The target is UPF0235 protein ENS97_04660 from Limisphaerales.

Target sequence: MRPTGQASKSQPPLPPFIHSHPEGVLLNIKVQPRASRCGIDGVLGEELKIRVTAPPVDSAANQAVVELLSDYLDCPKNALAILRGQTAKHKVILVRGHSVSEVWNHLKAVL

Starting nanobody, numbered sequentially rather than by an antibody scheme: QVQLQESGGGLVQPGGSLRLSCAASGTDIRKLPLGWYRQAPGKERELVASITPVGRTRYAESVEGRFTISRDNVKNTLYLQMNSLKPEDTAMYYCRDRLNESWGQGTQVTVSS

Folding the sequences together gives this model.
């Protein structure tokens, strides 16, 4: 890894928050609950930052994250699963049945 | 602050056309999953048309082939072109950032002979 937006026009490496998975794609995200607005808030380190308005109780933040990603990725909610971090701000999301290039293409459009 | 303001509604006869506008400020509308919703009297709001940041569009079955959602990047404006209007299209129409729950005033469309 060391592409600096450089001259050879080789394909850049994937962002550090996206990884392939046998069932689809993994996203490393950091969630900020109780935000004033929902949205993708950029990349911080190795994570995609996501703001949700939902409180961090009764899985409400988790539902809000799934709904947000479903709309950004144009995929059904049942293709999305939280694999790790059910009760944490740092989560790993599985996007089933989609390729890394498909998912990155949607996310790149808003980053 | 992101703000979305609807306009372009009115009274039109069956078979007529209208174009609704949704002027946006405080954000680039290309980066938002956007939608047009409508609410007829006594009914719940329903999604009529949506567009994703990559430009993929979807429509409710009741309007497919008659309505077209689009964006004008220069004017930062979302549109809904409504053709072949029917009395059942009568409703208050709202544009919305689909990620957020606030609703504007809407714009009334009335299709009546």
């Amino acid at each position: 890894m060391r592409p600096t937006g450089q001259a050879s026009k080789s394909q850049p490496p994937l962002p550090p928050f996206i990884h392939s998975h046998p069932e689809g794609v993994l996203l490393n995200i950091k969630v900020q609950p109780r935000a004033s607005r929902c949205g993708i808030d950029g990349v911080l380190g190795e994570e995609l930052k996501i703001r949700v308005t939902a409180p961090p109780v009764d899985s409400a933040a988790n539902q809000a994250v799934v709904e947000l990603l479903s709309d950004y990725l144009d995929c059904p909610k049942n293709a999305l699963a939280i694999l790790r971090g059910q009760t944490a701000k740092h989560k790993v999301i599985l996007v089933r049945g989609h390729s890394v290039s498909e998912v990155w293409n949607h996310l790149k459009a808003v980053l | 602050q992101v703000q979305l303001q609807e306009s372009g509604g009115g009274l039109v006869q069956p078979g007529g056309s209208l174009r609704l506008s949704c002027a946006a400020s405080g954000t680039d509308i290309r980066k938002l999953p956007l939608g047009w919703y409508r609410q007829a009297p006594g009914k719940e709001r329903e999604l009529v048309a949506s567009i994703t940041p990559v430009g993929r569009t979807r429509y409710a079955e009741s309007v497919e082939g008659r309505f077209t959602i689009s964006r004008d990047n220069v004017k930062n404006t979302l549109y809904l072109q409504m053709n072949s209007l029917k009395p059942e299209d009568t409703a208050m129409y709202y544009c919305r950032d689909r990620l957020n729950e606030s609703w504007g005033q809407g714009t009334q469309v009335t299709v009546s002979s």

The structures and effects described here come from computational prediction, not measurement, and real binding may differ.

The first round makes three changes in the binder's CDR3: Asp97→Glu, Arg98→Lys and Leu99→Phe. In the starting design, Asp97 forms a salt bridge with the target's Arg37, Arg98 forms one with its Asp71, and Leu99 packs against its Cys38, Leu68, Asp71 and Tyr72. The combination is best regarded as a large downgrade to predicted binding. The model no longer places the nanobody on the target with confidence, so no new contacts can be described. Both charges are conserved, which makes the bulky ring a suspect, but this round cannot separate the changes. The starting design remains the parent sequence, the best so far and the basis for the next change.

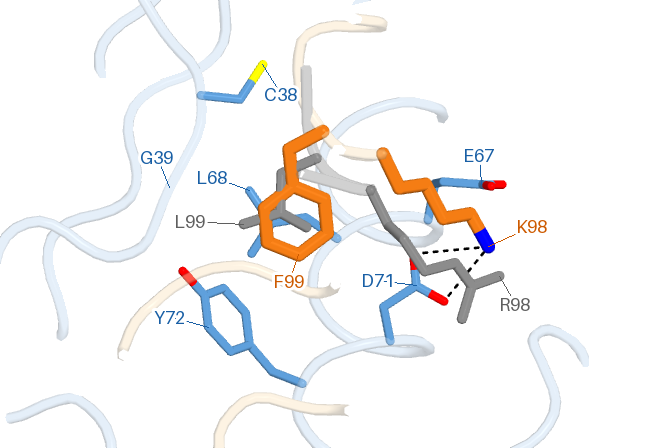
Leu99→Phe and Arg98→Lys near the target's Cys38, Leu68, Asp71 and Tyr72, with old side chains in gray, new ones in orange and target residues in blue. Here and below, any dashes link polar atoms that lie close in one sampled model; the description keeps to bonds found in a majority of the models.

The second round tests Arg58→Asn in CDR2, where the arginine forms a salt bridge with Asp74 in a target loop. As a variant of the parent sequence, it is predicted to be a much weaker binder. Asn58 still reaches Asp74, but through a hydrogen bond. A short, neutral amide appears to be a poor substitute for a long, positively charged side chain opposite this carboxylate.

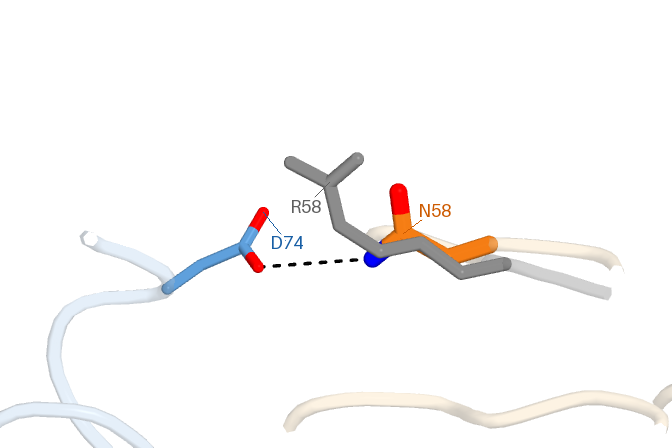
Arg58→Asn and the target's Asp74.

Arg58→Val replaces the same salt-bridging residue with a small hydrophobic one. Against the target, this variant performs far worse than the parent sequence in the model. No reliable binding arrangement emerges. Valine offers Asp74 neither a charge nor a side-chain hydrogen bond, and together with the asparagine result this suggests that the arginine's charge, its reach or both are important. Arg58 stays.

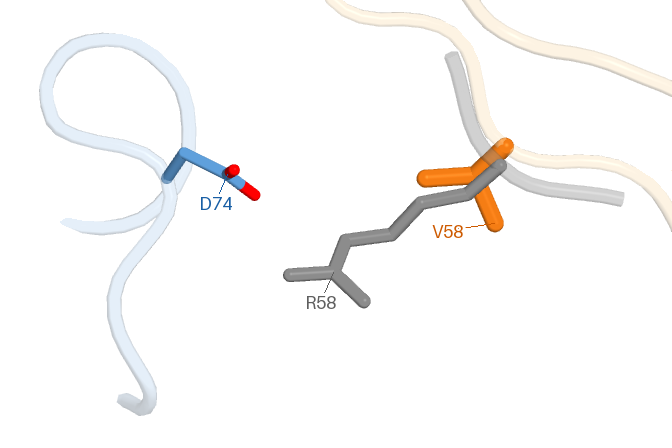
Arg58→Val and the target's Asp74.

The fourth round makes Leu99→Phe alone, at the CDR3 position that lies against the target's Cys38, Leu68, Asp71 and Tyr72. For this binder, the change is expected to hinder binding severely. Again the complex cannot be modelled with confidence. Phenylalanine is therefore enough to reproduce the loss seen in the first round, probably because its rigid ring does not fit the space that leucine occupies.

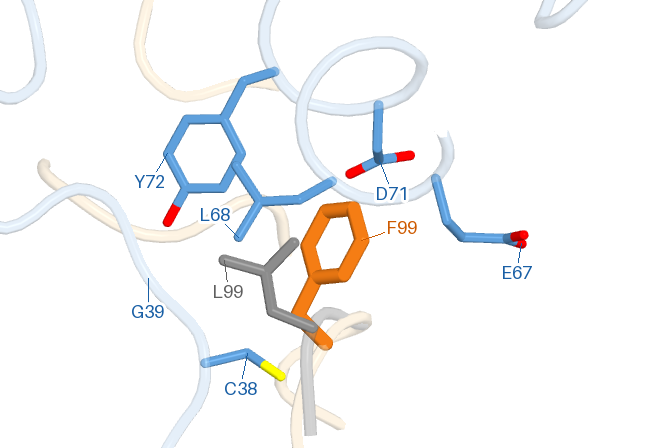
Leu99→Phe among the target's Cys38, Glu67, Leu68, Asp71 and Tyr72.

Leu99→Arg next puts a long, charged side chain in place of the leucine that packs between the target's Cys38 loop and the helix bearing Leu68 and Tyr72. It amounts to a major downgrade in predicted binding, and leaves the nanobody's position uncertain. Although the target's acidic Glu67 and Asp71 are nearby, the site itself is largely nonpolar, and burying a guanidinium group there is likely to be costly.

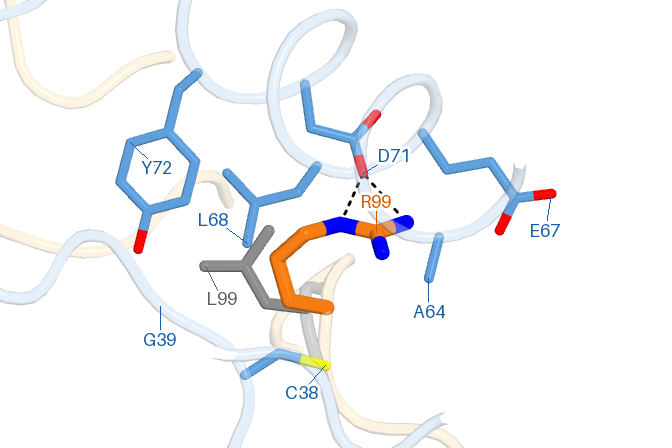
Leu99→Arg among the target's Cys38, Ala64, Glu67, Leu68, Asp71 and Tyr72.

The sixth round, Leu99→Tyr, presents a hydroxyl-bearing ring to the same patch of Cys38, Leu68, Asp71 and Tyr72. The resulting nanobody is predicted to be a far weaker binder than the parent sequence. It too lacks a dependable modelled complex. Phenylalanine, arginine and tyrosine differ in polarity but are all larger than leucine, so limited room is the simplest shared explanation.

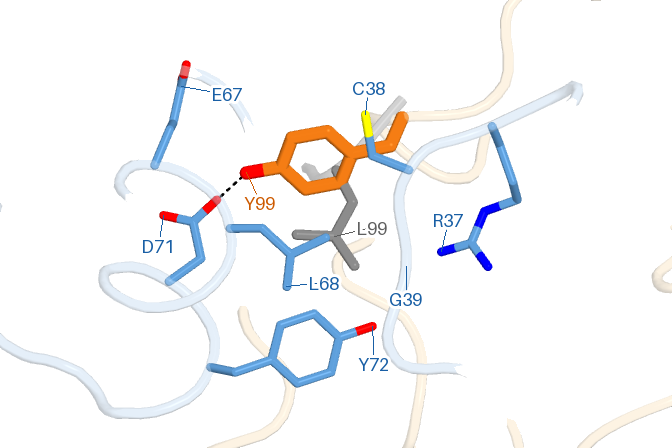
Leu99→Tyr among the target's Arg37, Cys38, Leu68, Asp71 and Tyr72.

Leu99→Val shortens the side chain that contacts those same target residues. In the prediction, this variant performs better than the parent sequence. Val99 keeps Cys38, Leu68 and Tyr72 and gives up Asp71, while the binder's Arg98 gains packing against Asp71 and its Arg58 against Asp74. A compact side chain that branches at the β-carbon may fit the nonpolar patch more neatly and let other residues settle closer. The Val99 design becomes the parent sequence.

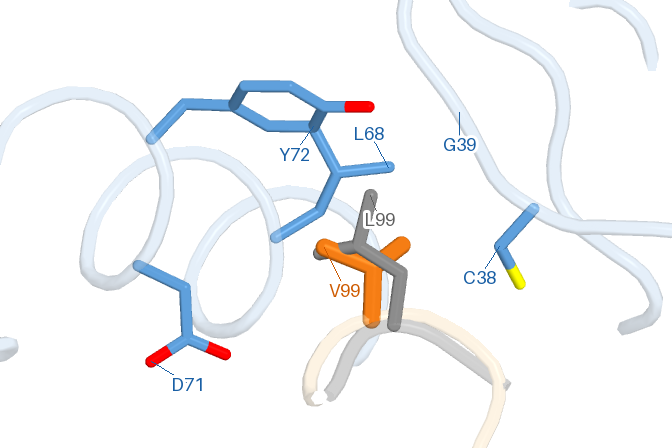
Leu99→Val among the target's Cys38, Gly39, Leu68, Asp71 and Tyr72.

The eighth round combines Asp97→Glu, Arg98→Lys and Glu101→Lys in CDR3. Beforehand, Asp97 pairs with the target's Arg37, Arg98 both packs and forms a salt bridge with Asp71, and Glu101 has no persistent contact. For this binder, the set is predicted to help binding. Lys101 forms a new salt bridge with Glu67 on the target helix. Glu97 has no lasting partner, Lys98 keeps only its packing on Asp71, and the framework residue Val2 loses contact with Arg37. Reversing a negative charge near an acidic helix face could plausibly outweigh these losses, although no change is tested alone. All three are carried forward.

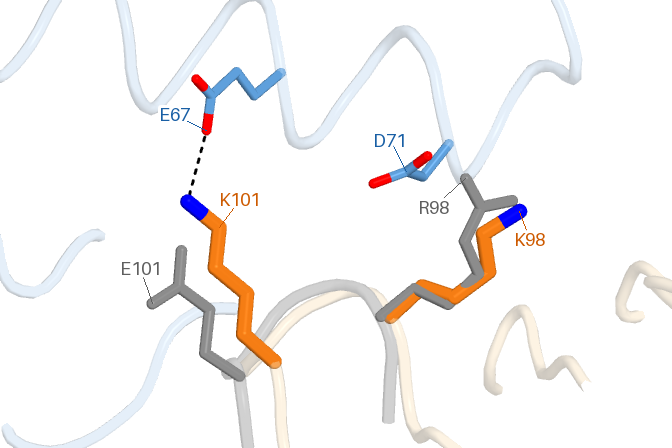
Arg98→Lys and Glu101→Lys with the target's Glu67 and Asp71.

Val54→Ile adds a carbon to a CDR2 residue that now rests against Asn105 and His106, in the target's C-terminal helix. The change can be thought of as neutral for predicted binding. Isoleucine touches the same residues, so the extra methyl group seems to be accommodated without finding anything new to cover. The parent sequence keeps Val54.

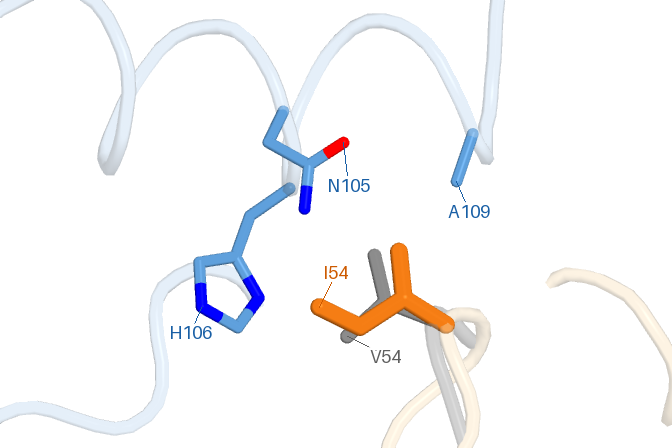
Val54→Ile beside the target's Asn105, His106 and Ala109.

The tenth round joins Lys31→Gly and Leu32→Ile in CDR1 with Lys98→Arg in CDR3. Lys31 packs against the target's Val110, Leu32 grazes Tyr72, and Lys98 lies against Asp71. Relative to the parent sequence, the variant is expected to be a much weaker binder. Gly31 only brushes Tyr72 and Val110, and Ile32 remains marginal, while Arg98 recovers the salt bridge with Asp71 and the binder's Pro53 gains contact with Tyr72. Glycine removes lysine's hydrocarbon packing and may loosen the loop, but the loss cannot be assigned to one change. None is retained.

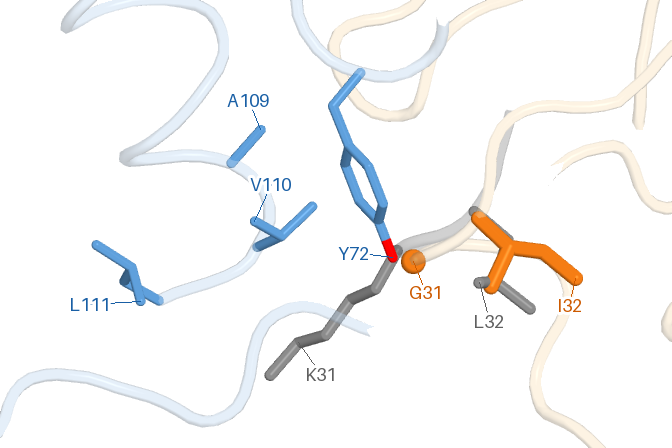
Lys31→Gly and Leu32→Ile near the target's Tyr72, Ala109, Val110 and Leu111.

Asn100→Ile alters a CDR3 residue that packs on the target's Cys38 and forms a hydrogen bond to its backbone. Against the target, the variant's computed performance is far below that of the parent sequence. Ile100 loses Cys38 and makes only a glancing contact with Arg37. The binder's Glu97 gains a salt bridge with Arg37, but this does not compensate. The likely cause is that a hydrocarbon side chain cannot replace the amide as a partner for the exposed backbone.

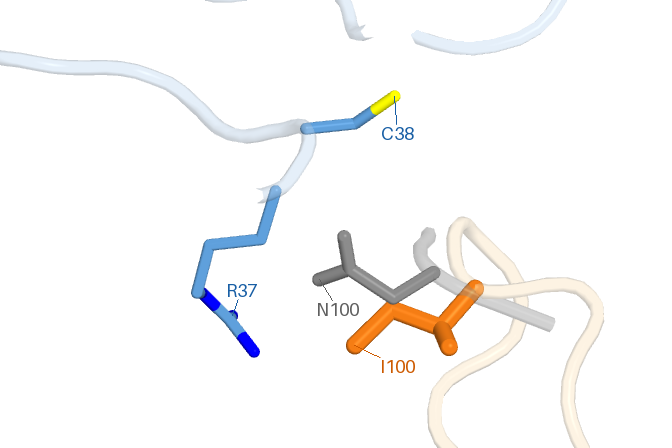
Asn100→Ile beside the target's Arg37 and Cys38.

Asn100→Tyr exchanges the same amide, with its hydrogen bond to the Cys38 backbone, for an aromatic ring. The change is predicted to hinder binding greatly. Tyr100 packs against Arg37 instead of Cys38, and the binder also loses the packing of Val99 on Tyr72 and of Arg58 on Asp74. Tyrosine can form hydrogen bonds, but its hydroxyl probably lies too far out to reproduce this one. Both replacements point to a need for asparagine's short, polar geometry, and Asn100 stays.

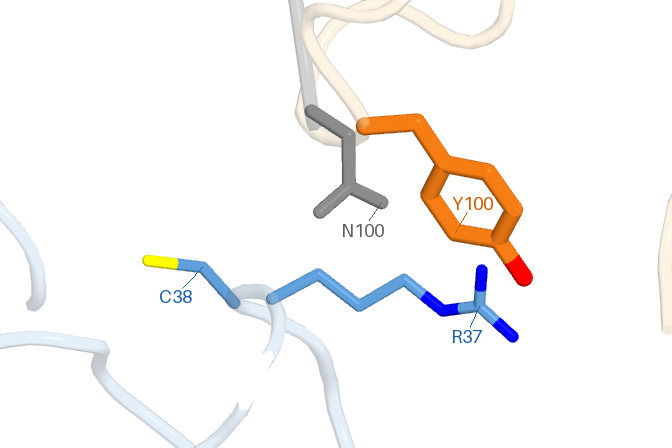
Asn100→Tyr beside the target's Arg37 and Cys38.

The thirteenth round makes Val99→Ile, where valine contacts the target's Cys38, Leu68 and Tyr72. This is an upgrade to predicted binding. Ile99 has the same partners, so the contacts alone do not explain the gain. Isoleucine has the size of the original leucine but the β-branch of valine, and it may fill the site more completely while preserving a suitable shape. The Ile99 design becomes the parent sequence.

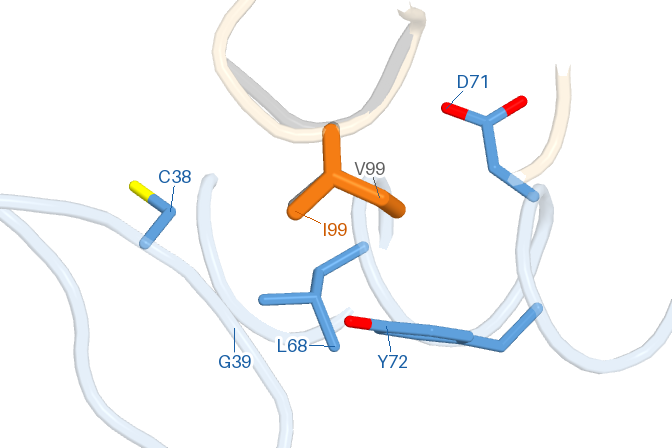
Val99→Ile among the target's Cys38, Gly39, Leu68, Asp71 and Tyr72.

Arg56→Lys changes the other CDR2 arginine that forms a salt bridge with the target's Asp74. The variant is predicted to be about as effective a binder as the parent sequence. Lys56 packs against Asp74 without the salt bridge. The retained positive charge, with Arg58 still present, may be sufficient here. Arg56 is kept.

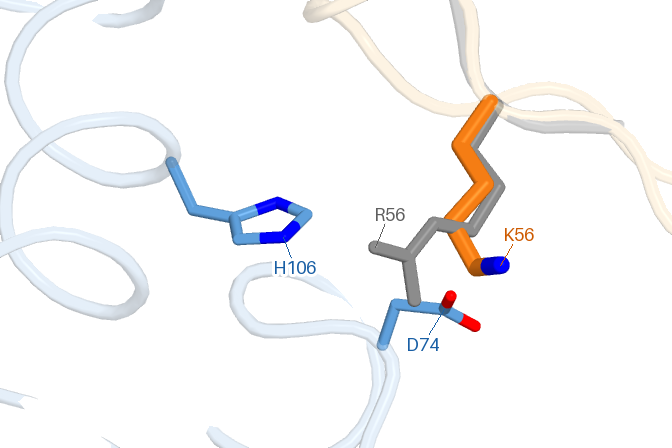
Arg56→Lys near the target's Asp74 and His106.

Pro33→Ser replaces a CDR1 proline that rests on Asp71 and Tyr72 of the target helix. In the model, this variant performs far worse than the parent sequence. Ser33 holds no stable contact with the target, and a new salt bridge between the binder's Lys98 and Asp71 does not make up the difference. Proline probably supplies both a nonpolar surface for Tyr72 and a constrained backbone, neither of which serine preserves. Pro33 stays.

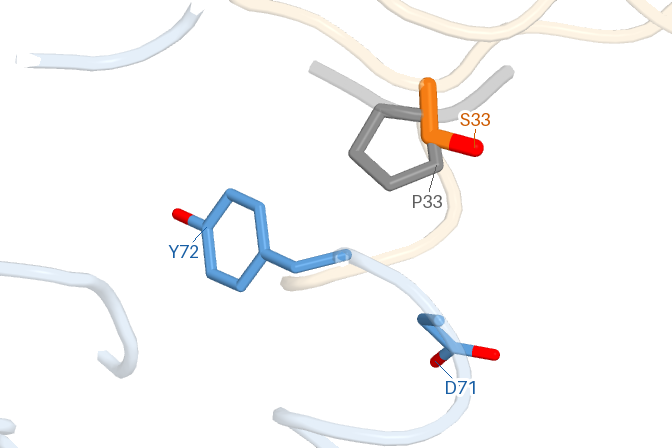
Pro33→Ser beside the target's Asp71 and Tyr72.

Gly26→Met adds a long side chain at a CDR1 position with no regular target contact. For this binder, the change is expected to be essentially binding-neutral. Met26 makes only a faint contact with the target's Arg37, which suggests that the position is too peripheral to contribute much. The change is not adopted.

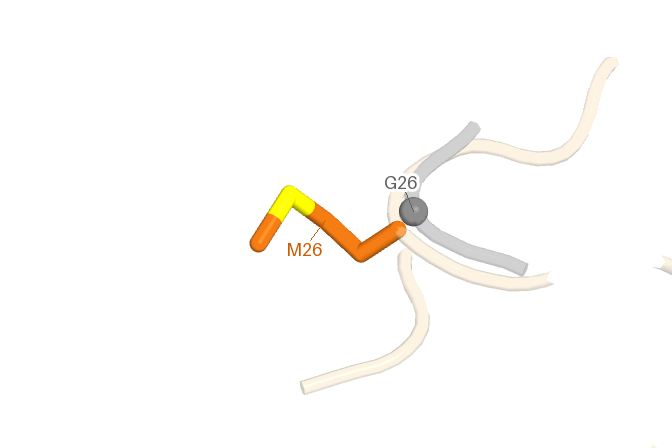
Gly26→Met, with no target residue close enough to be drawn.

The best design overall is the one from the thirteenth round, carrying Asp97→Glu, Arg98→Lys, Leu99→Ile and Glu101→Lys. It is predicted to bind far better than the starting nanobody, and its interface is modelled with confidence.

Final sequence: QVQLQESGGGLVQPGGSLRLSCAASGTDIRKLPLGWYRQAPGKERELVASITPVGRTRYAESVEGRFTISRDNVKNTLYLQMNSLKPEDTAMYYCREKINKSWGQGTQVTVSS

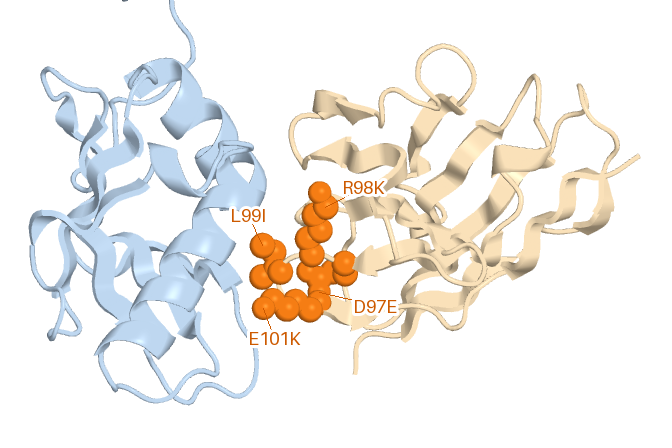
The whole final complex, with the target in pale blue, the binder in pale orange and the side chains that differ from the start as orange spheres.

For this target, the predictions favor a compact, β-branched hydrophobic residue at binder position 99, with isoleucine the best tested, against the target's Cys38, Leu68 and Tyr72. Beside it they favor Asn100 for its hydrogen bond to the Cys38 backbone, and Pro33 for packing on Asp71 and Tyr72. The target's acidic residues are best met with positive charge: Arg58 at Asp74, supported by arginine or lysine at 56, and probably Lys101 at Glu67, although that residue was tested only alongside Glu97 and Lys98. At the target's C-terminal helix, valine or isoleucine serves at binder position 54, and keeping Lys31 against Val110 is prudent. The predictions disfavor aromatic rings or arginine at 99, short uncharged residues at 58, bulky replacements for Asn100 and serine at 33, even where such a change brings a new salt bridge elsewhere.